The starting design is a nanobody that finds no reliable resting place on its target, the chromosome partitioning protein ParA.

Starting design: QVQLVESGGGLVQAGGSLRLSCAASGFTFGGYVMAWFRRAPGKEREFVAAILDYLGQTFYTDSVKGRFTISRDHAKNTVSLQMNSLRPEDTAVYYCAAGTARSWTPEGFFYWGQGTRVTVSA

Target: MSIRSFTQMCIYVFTYLCFSYILALPTTTRKEIEMAHFITIANTKGGVGKTTSTMLISQELVKRGKKVEVRDTDPSGGATKWKILAKESGTPLPFPVRSANIAEVGEDPDDPDTWVIIDTPPLQAEIIQAAIDAADLVIITTQPGRLDLQRTIDTAKAVGKPLTILATHVIARSRSWQQLQEELTKAGLSQMKAYIPSREAIKNATGTSDLPHGTRYDEVVQEILDAFSE

Here is the predicted structure of the unmutated complex.
């Protein structure tokens, strides 16, 4: 008989045996597959707020009861340095931060119910692409009034993954803020309702496990959870 | 237990339209991408369209862009594929699937329906 018929029979028998064994277990019904959530935080050339967004989004997710792992793919090690500073201050971060290379960045976490937050470098195309390839959602951070907005738009359109734009260092009522929103809308790009204001409390959170009030990262995380129906 | 059940397949003349539906049960859409794949006779399953609950974004293989529209009905927990301007090469078994945005290949999808047959006559 054909190889296809033999292969199909083996698959059917194996599935039946596994199903029967599971039904014999007295107390356990589980989803066959738990699903990790991969979020890549990226910015355009010369971008700002990437590592801060990575770390504060991760802290807000933990506050919401999520298991979180940060993967630092930036050679400068911004997220890794933040972890070290927080630990040295006696208040370690409530989530692991791990360096990851191209081969590691997309690996499934040990606990499949983990939110994996990937911090990317500004200028290394191969690792940025690997991080994007691994993602369920790409969040592109951008600052109003930055040069090269068109390059940001072109980069976002080339992502080929679910994506949204998070504006950082926003000064409310500024013309540059209004222009950014208008240009993103014209380009048909998704943008978060929440934006991150220009505030000292956000700047001073670097290297700490502090989660300052009024940063609006709680609103950012609420939008993320809503988008995943969490 | 997750179940995906397709309906709406059938025979249609070239240039015609057909609407496929996929009813999902046993899960929320949290974190899942819902997609349609198809398998033409003698070929492997290929990606057709995907919709993500988060941000409402849709993705299509090039050969169906502008002709097919994927949509969801959150209240009914269903995903639909409106297929317009059908061609004989669209003839295939169409599968509803749930998985992640990390891969647009069958390996990236964990739950599958049994499939519904679409035949487009010349």
């Amino acid at each position: 008989m054909s190889i296809r018929s033999f292969t199909q029979m083996c698959i059917y028998v194996f599935t039946y045996l596994c199903f029967s064994y599971i039904l014999a277990l007295p107390t356990t019904t589980r989803k066959e597959i738990e699903m990790a959530h991969f979020i890549t935080i990226a910015n355009t050339k010369g971008g700002v707020g990437k590592t801060t967004s990575t770390m504060l989004i991760s802290q807000e997710l933990v506050k919401r009861g999520k298991k979180v792992e940060v993967r630092d793919t930036d050679p400068s090690g911004g997220a890794t340095k933040w972890k070290i500073l927080a630990k040295e201050s006696g208040t370690p971060l409530p989530f692991p931060v791990r360096s990851a290379n191209i081969a590691e960045v997309g690996e499934d976490p040990d606990d499949p119910d983990t939110w994996v937050i990937i911090d990317t470098p500004p200028l290394q195309a191969e690792i940025i692409q690997a991080a994007i390839d691994a993602a369920d959602l790409v969040i592109i951070t951008t600052q109003p009034g930055r040069l090269d907005l068109q390059r940001t738009i072109d980069t976002a359109k080339a992502v080929g993954k679910p994506l949204t734009i998070l504006a950082t260092h926003v000064i409310a009522r500024s013309r540059s803020w209004q222009q950014l929103q208008e240009e993103l809308t014209k380009a048909g790009l998704s943008q978060m309702k929440a934006y991150i204001p220009s505030r000292e409390a956000i700047k001073n959170a670097t290297g700490t496990s502090d989660l300052p009030h009024g940063t609006r990262y709680d609103e950012v995380v609420q939008e993320i959870l809503d988008a995943f129906s969490e | 237990q997750v179940q995906l059940v397709e309906s709406g397949g059938g025979l249609v003349q070239a240039g015609g339209s057909l609407r496929l539906s996929c009813a999902a049960s046993g899960f929320t859409f949290g974190g899942y991408v819902m997609a349609w794949f198809r398998r033409a006779p003698g070929k492997e399953r290929e990606f057709v369209a995907a919709i993500l609950d988060y941000l409402g974004q849709t993705f299509y293989t090039d050969s169906v862009k502008g002709r097919f529209t994927i949509s969801r009905d959150h209240a009914k927990n269903t995903v639909s594929l409106q297929m317009n301007s059908l061609r004989p090469e669209d003839t295939a078994v169409y599968y509803c699937a749930a998985g992640t945005a990390r891969s647009w290949t069958p390996e990236g999808f964990f739950y599958w329906g049994q499939g519904t047959r679409v035949t487009v006559s010349a």

Residues are numbered sequentially along each chain, not by an antibody scheme. Every gain, loss and tie here, like every structure, is computed rather than measured.

## Design 1: Leu55His

What does Leu55His do in the binder's CDR2 loop, where leucine has no clear partner?

Result: The swap is predicted to be tolerated. Placement stays uncertain, and the start remains the working design.

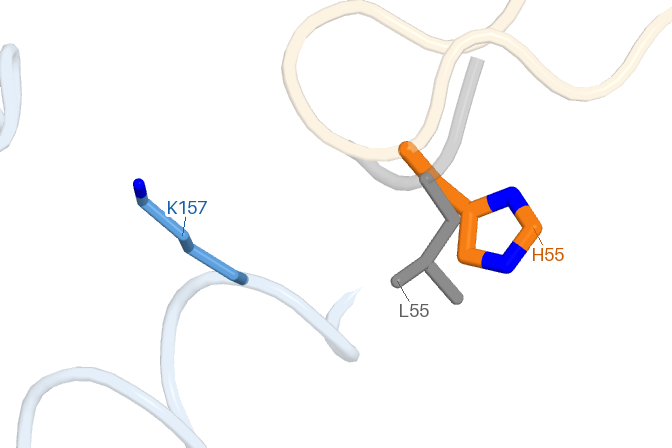
Leu55His near target Lys157, old binder overlaid on the new pose, with the old side chain gray, the new orange and target residues blue. Only one of the repeated predictions is pictured each time, with dashes for its possible hydrogen bonds; the text counts only contacts that most of the models share.

## Design 2: Gly30Ser + Gly31Arg + Tyr32Ile

None of these CDR1 residues has defined contacts. What happens when all three change?

Result: The combination is predicted to be damaging, and no dependable pose emerges to explain why.

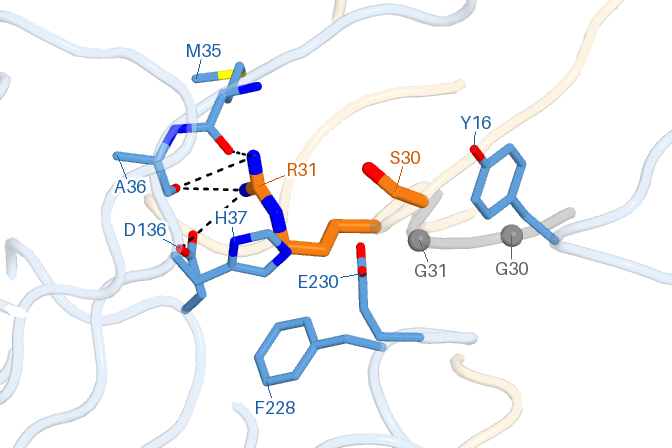
Gly30Ser + Gly31Arg near target Met35, His37, Asp136 and Glu230, old binder overlaid on the new pose.

## Design 3: Tyr54Phe

CDR2's Tyr54 also lacks a known partner. Does removing its hydroxyl matter?

Result: Removal is predicted to be damaging. With the binder still unplaced, the cause is unclear.

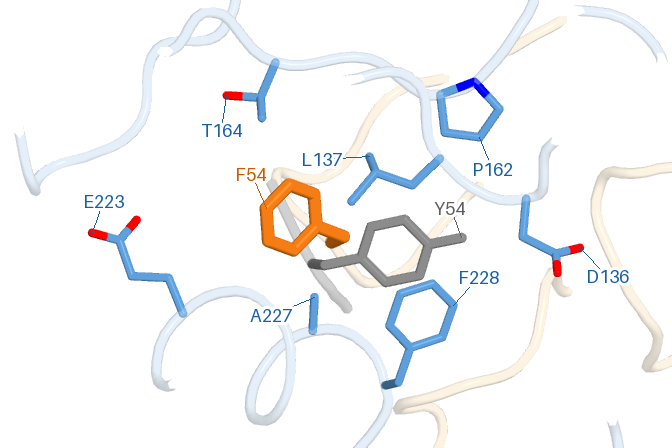
Tyr54Phe among target Leu137, Pro162, Glu223 and Ala227.

## Design 4: Tyr32Phe

How does the same swap fare at CDR1's Tyr32, whose contacts are equally undefined?

Result: This too is predicted to be damaging, again without a structural explanation.

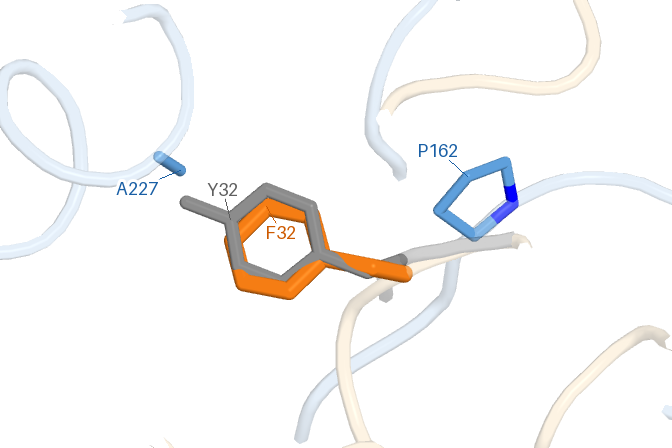
Tyr32Phe near target Pro162 and Ala227, old binder overlaid on the new pose.

## Design 5: Gly31Lys + Val33Ile + Thr100Arg

These residues have no established contacts. What follows from adding positive charges to CDR1 and CDR3 while enlarging Val33?

Result: The trio is predicted to be advantageous and gives the new working design, which has a defined pose. Lys31 forms salt bridges with target Glu32 and Glu230. Arg100 lies against target Met35 and His37, hydrogen-bonding to His37 and the Ala36 backbone. Ile33 makes no consistent contact. The charged side chains plausibly anchor the binder, though no swap is tested alone here.

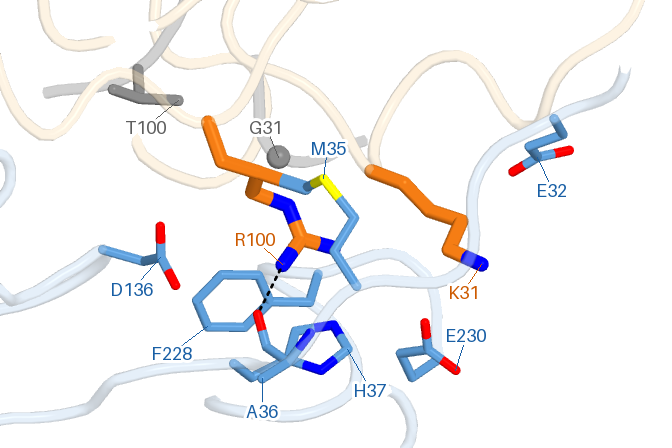
Gly31Lys + Thr100Arg with target Glu32, Met35, Ala36, His37 and Glu230.

## Design 6: Gly30Ser + Lys31Arg + Tyr32Ile

In CDR1, Gly30 grazes target Ala227, Phe228 and Ser229, Lys31 holds its salt bridges, and Tyr32 touches and hydrogen-bonds to target Glu32. What if all three are replaced?

Result: The set is predicted to be severely damaging, and the pose becomes unreliable. Losing the tyrosine's contacts may contribute.

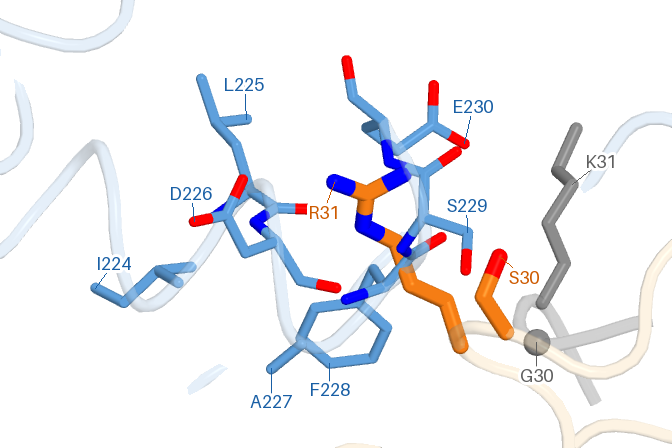
Gly30Ser + Lys31Arg beside target Ile224 through Glu230, overlaid on the earlier pose.

## Design 7: Gly30Leu + Tyr54His + Arg100Lys

Binder Gly30 only brushes the target, Tyr54 rests on target Ala227, and Arg100 engages target Met35, Ala36 and His37. What comes of one swap in each loop?

Result: Together they are predicted to be very damaging, leaving no trustworthy pose. Lysine may miss arginine's hydrogen bonds, but the blame cannot be apportioned.

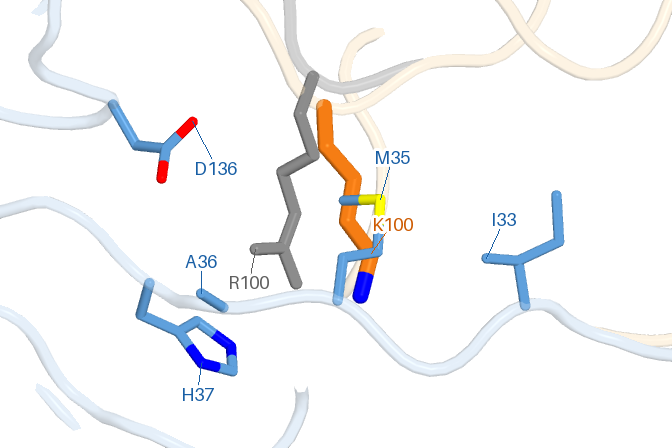
Arg100Lys near target Met35, Ala36, His37 and Asp136, overlaid on the earlier pose.

## Design 8: Gly30Val

Binder Gly30 skims target Ala227 through Ser229. How does a branched side chain fare there?

Result: Valine is predicted to be damaging. It merely grazes target Ser229, while Arg100 loses its packing against target His37 and Phe110 its backbone hydrogen bond to target Arg30. A stiffer CDR1 may shift the whole binder.

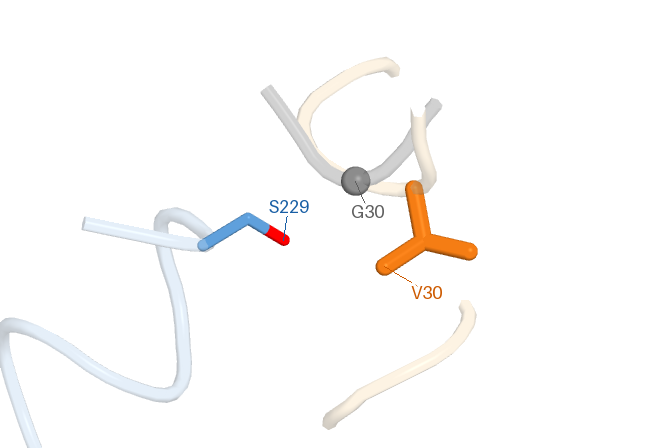
Gly30Val beside target Ser229.

## Design 9: Gly30Ser

What about small, polar serine in place of that lightly touching glycine?

Result: Serine is predicted to be tolerated, and the working design keeps glycine. Its backbone and side chain hydrogen-bond to target Ser229, perhaps offsetting the loss of binder Phe110's bond to target Arg30.

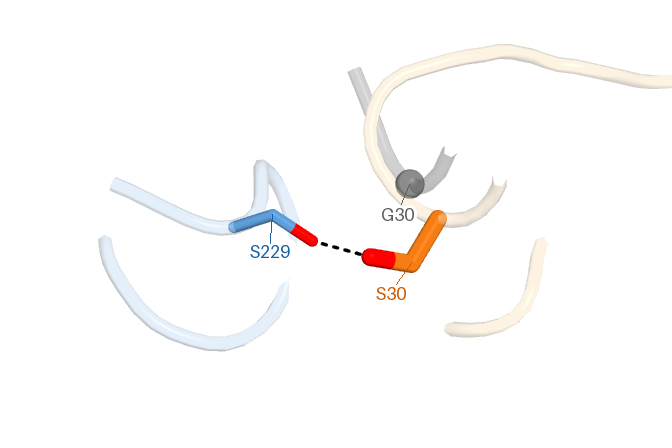
Gly30Ser beside target Ser229.

## Design 10: Lys31Arg

Binder Lys31 pairs with target Glu32 and Glu230. Does it matter which side chain supplies the charge?

Result: Arginine is predicted to be tolerated, and lysine stays. Both salt bridges survive, which probably explains the tie. A new backbone hydrogen bond to target Ser229 and packing of binder Tyr54 against target Glu223 bring no clear gain. With Gly30Ser also neutral, design 6's loss points to Tyr32Ile or to the combination.

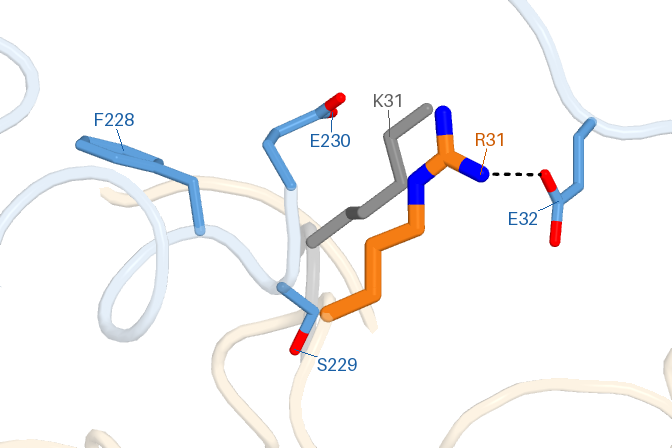
Lys31Arg with target Glu32, Ser229 and Glu230.

## Design 11: Lys31Ala

And if that lysine, bridging the same glutamates, shrinks to alanine?

Result: Trimming it is predicted to be damaging. The binder loses its defined placement, suggesting that the salt bridges help position it.

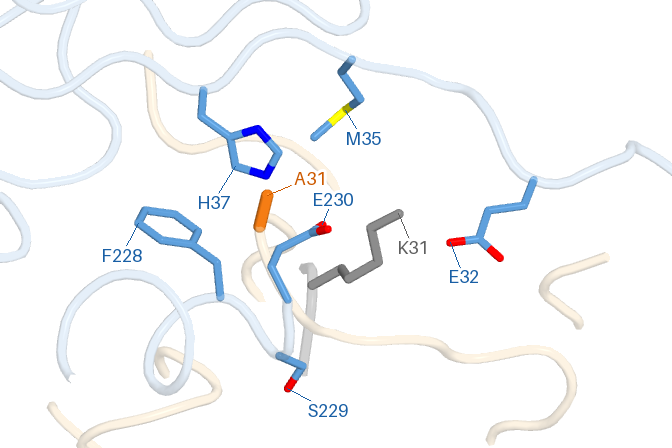
Lys31Ala near target Glu32 and Glu230, overlaid on the earlier pose.

## Design 12: Leu55Phe

CDR2's Leu55 makes only glancing contact with target Leu137, Pro162, Leu163 and Ser190. What does an aromatic ring do here?

Result: Phenylalanine is predicted to be advantageous and joins the working design. It nestles against target Leu137, Thr164 and Ala227, probably covering a largely nonpolar patch better than leucine. Binder Tyr54 gains packing with target Glu223, and binder Gln57 with target Pro162 and Leu163, although Arg100 loses its packing with target Met35.

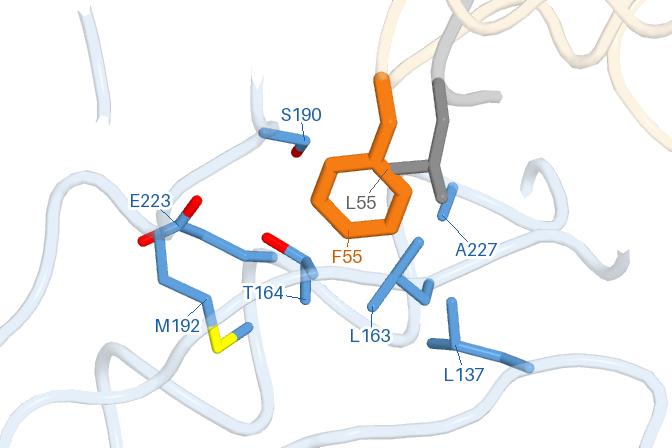
Leu55Phe among target Leu137, Thr164, Ser190 and Ala227.

## Design 13: Arg102Trp

CDR3's Arg102 lies against target Phe38 and Ala134 and forms a salt bridge with Asp108. It also hydrogen-bonds to the target backbone at Gly106 and Ala134 and, through its own backbone, to Lys161. How does tryptophan compare?

Result: The swap is predicted to be severely damaging, with no dependable pose. A bulky neutral ring presumably cannot reproduce that polar network.

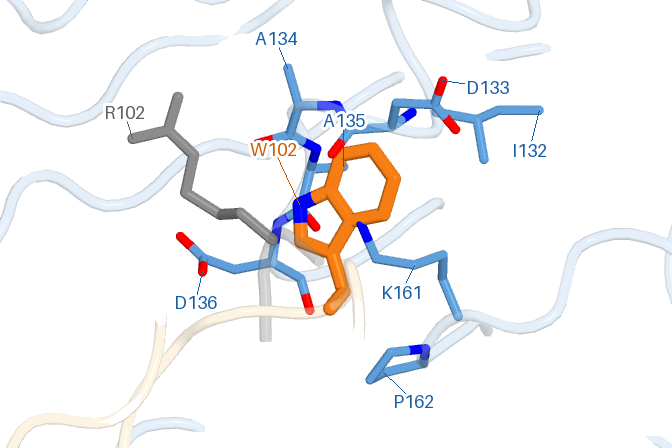
Arg102Trp near target Ala134, Asp136 and Lys161, overlaid on the earlier pose.

## Design 14: Ser103Met

Next along CDR3, Ser103 just brushes target Lys161. What does a longer, nonpolar side chain change?

Result: Methionine is predicted to be tolerated but is not kept. It finds no lasting partner, so the position seems peripheral. Elsewhere, Gly30 gains a backbone hydrogen bond to target Ser229, and Lys31 loses a salt bridge that the working design makes with target Glu34.

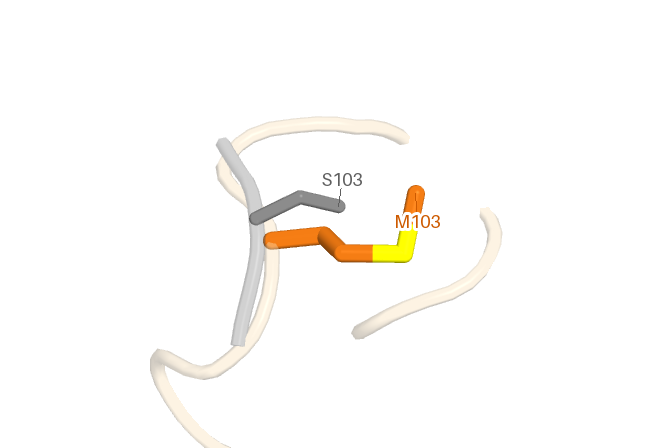
Ser103Met, with no target residue close enough to draw.

## Design 15: Lys31Arg + Arg102Tyr + Tyr111Phe

Binder Lys31 pairs with target Glu32, Glu34 and Glu230, and Arg102 holds its network around target Asp108. CDR3's Tyr111 rests on target Arg30 and hydrogen-bonds to the target backbone at Lys31 and Ile33. What do these swaps do together?

Result: The combination is predicted to be very damaging, and placement becomes uncertain. Since Lys31Arg alone is neutral in design 10, suspicion falls on losing Arg102, the Tyr111 hydroxyl, or both.

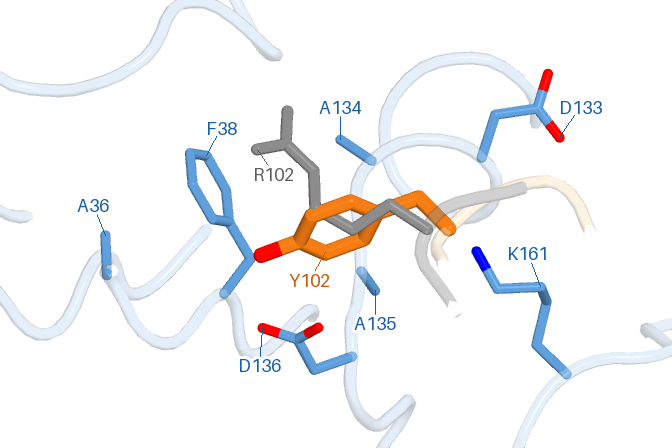
Arg102Tyr near target Phe38, Ala134 and Asp136, overlaid on the earlier pose.

## Design 16: Lys31His

Binder Lys31 lies along target Glu32 while bridging all three glutamates. How does histidine fare in its place?

Result: Histidine is predicted to be severely damaging. It hydrogen-bonds to the target's Phe228 backbone, touches Ser229 and bonds to it through its own backbone, but forms no salt bridge. Arg100 regains target Met35, while Arg102 trades its bonds to target Gly106 and Ala134 for one to Ala36 and a salt bridge with Asp136. These contacts apparently cannot replace the lost charge pairing, though why histidine fares worse than alanine is unclear.

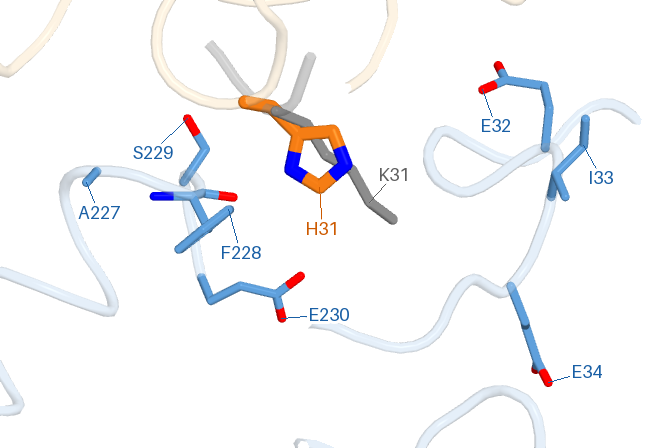
Lys31His with target Glu32, Glu34, Phe228, Ser229 and Glu230.

## Design 17: Leu52Phe

CDR2's Leu52 sits against target Pro162. What happens when it becomes phenylalanine?

Result: The ring is predicted to be advantageous and enters the working design. It keeps target Pro162 and reaches Ala227 and Phe228, likely extending the nonpolar contact beside binder Phe55. Arg100 again lies against target Met35.

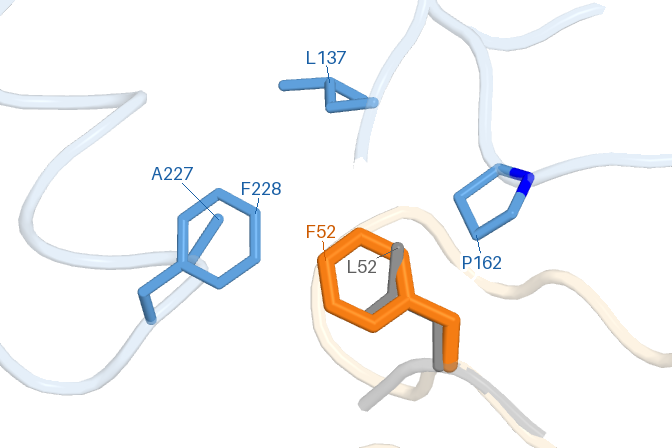
Leu52Phe among target Leu137, Pro162, Ala227 and Phe228.

## What this target wants

The best design overall is design 17, carrying Gly31Lys + Val33Ile + Leu52Phe + Leu55Phe + Thr100Arg. Together these are predicted to be strongly advantageous over the start, with moderate confidence in the modelled interface.

Final design: QVQLVESGGGLVQAGGSLRLSCAASGFTFGKYIMAWFRRAPGKEREFVAAIFDYFGQTFYTDSVKGRFTISRDHAKNTVSLQMNSLRPEDTAVYYCAAGRARSWTPEGFFYWGQGTRVTVSA

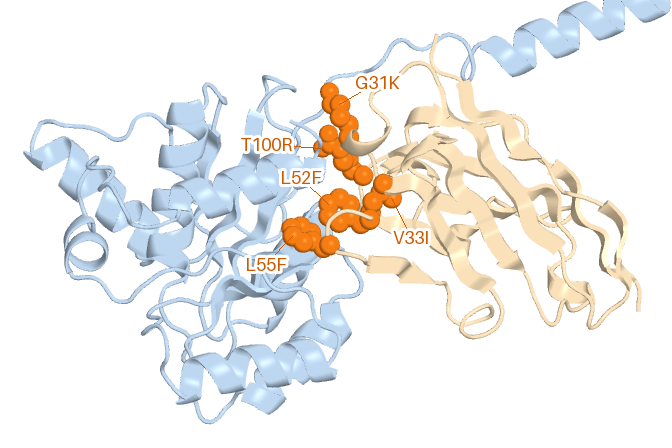
The final complex, target pale blue and binder pale orange, with side chains that differ from the start as orange spheres.

The predictions favor long, positive side chains facing the target's acidic loops. Binder position 31 takes lysine or arginine beside target Glu32 and Glu230. Arg102 reaches target Asp108 and nearby backbone. Arg100 meets target His37 and Asp136, though it is never tested alone.

They also favor phenylalanine at binder positions 52 and 55, covering target Leu137, Pro162, Ala227 and Phe228. Binder Tyr32, Tyr54 and Tyr111 look worth keeping, on less direct evidence, while position 103 accepts methionine without benefit. Position 30 does best as glycine or serine. The swaps the predictions warn against are valine at 30, short or neutral residues at 31, and an aromatic ring in place of Arg102.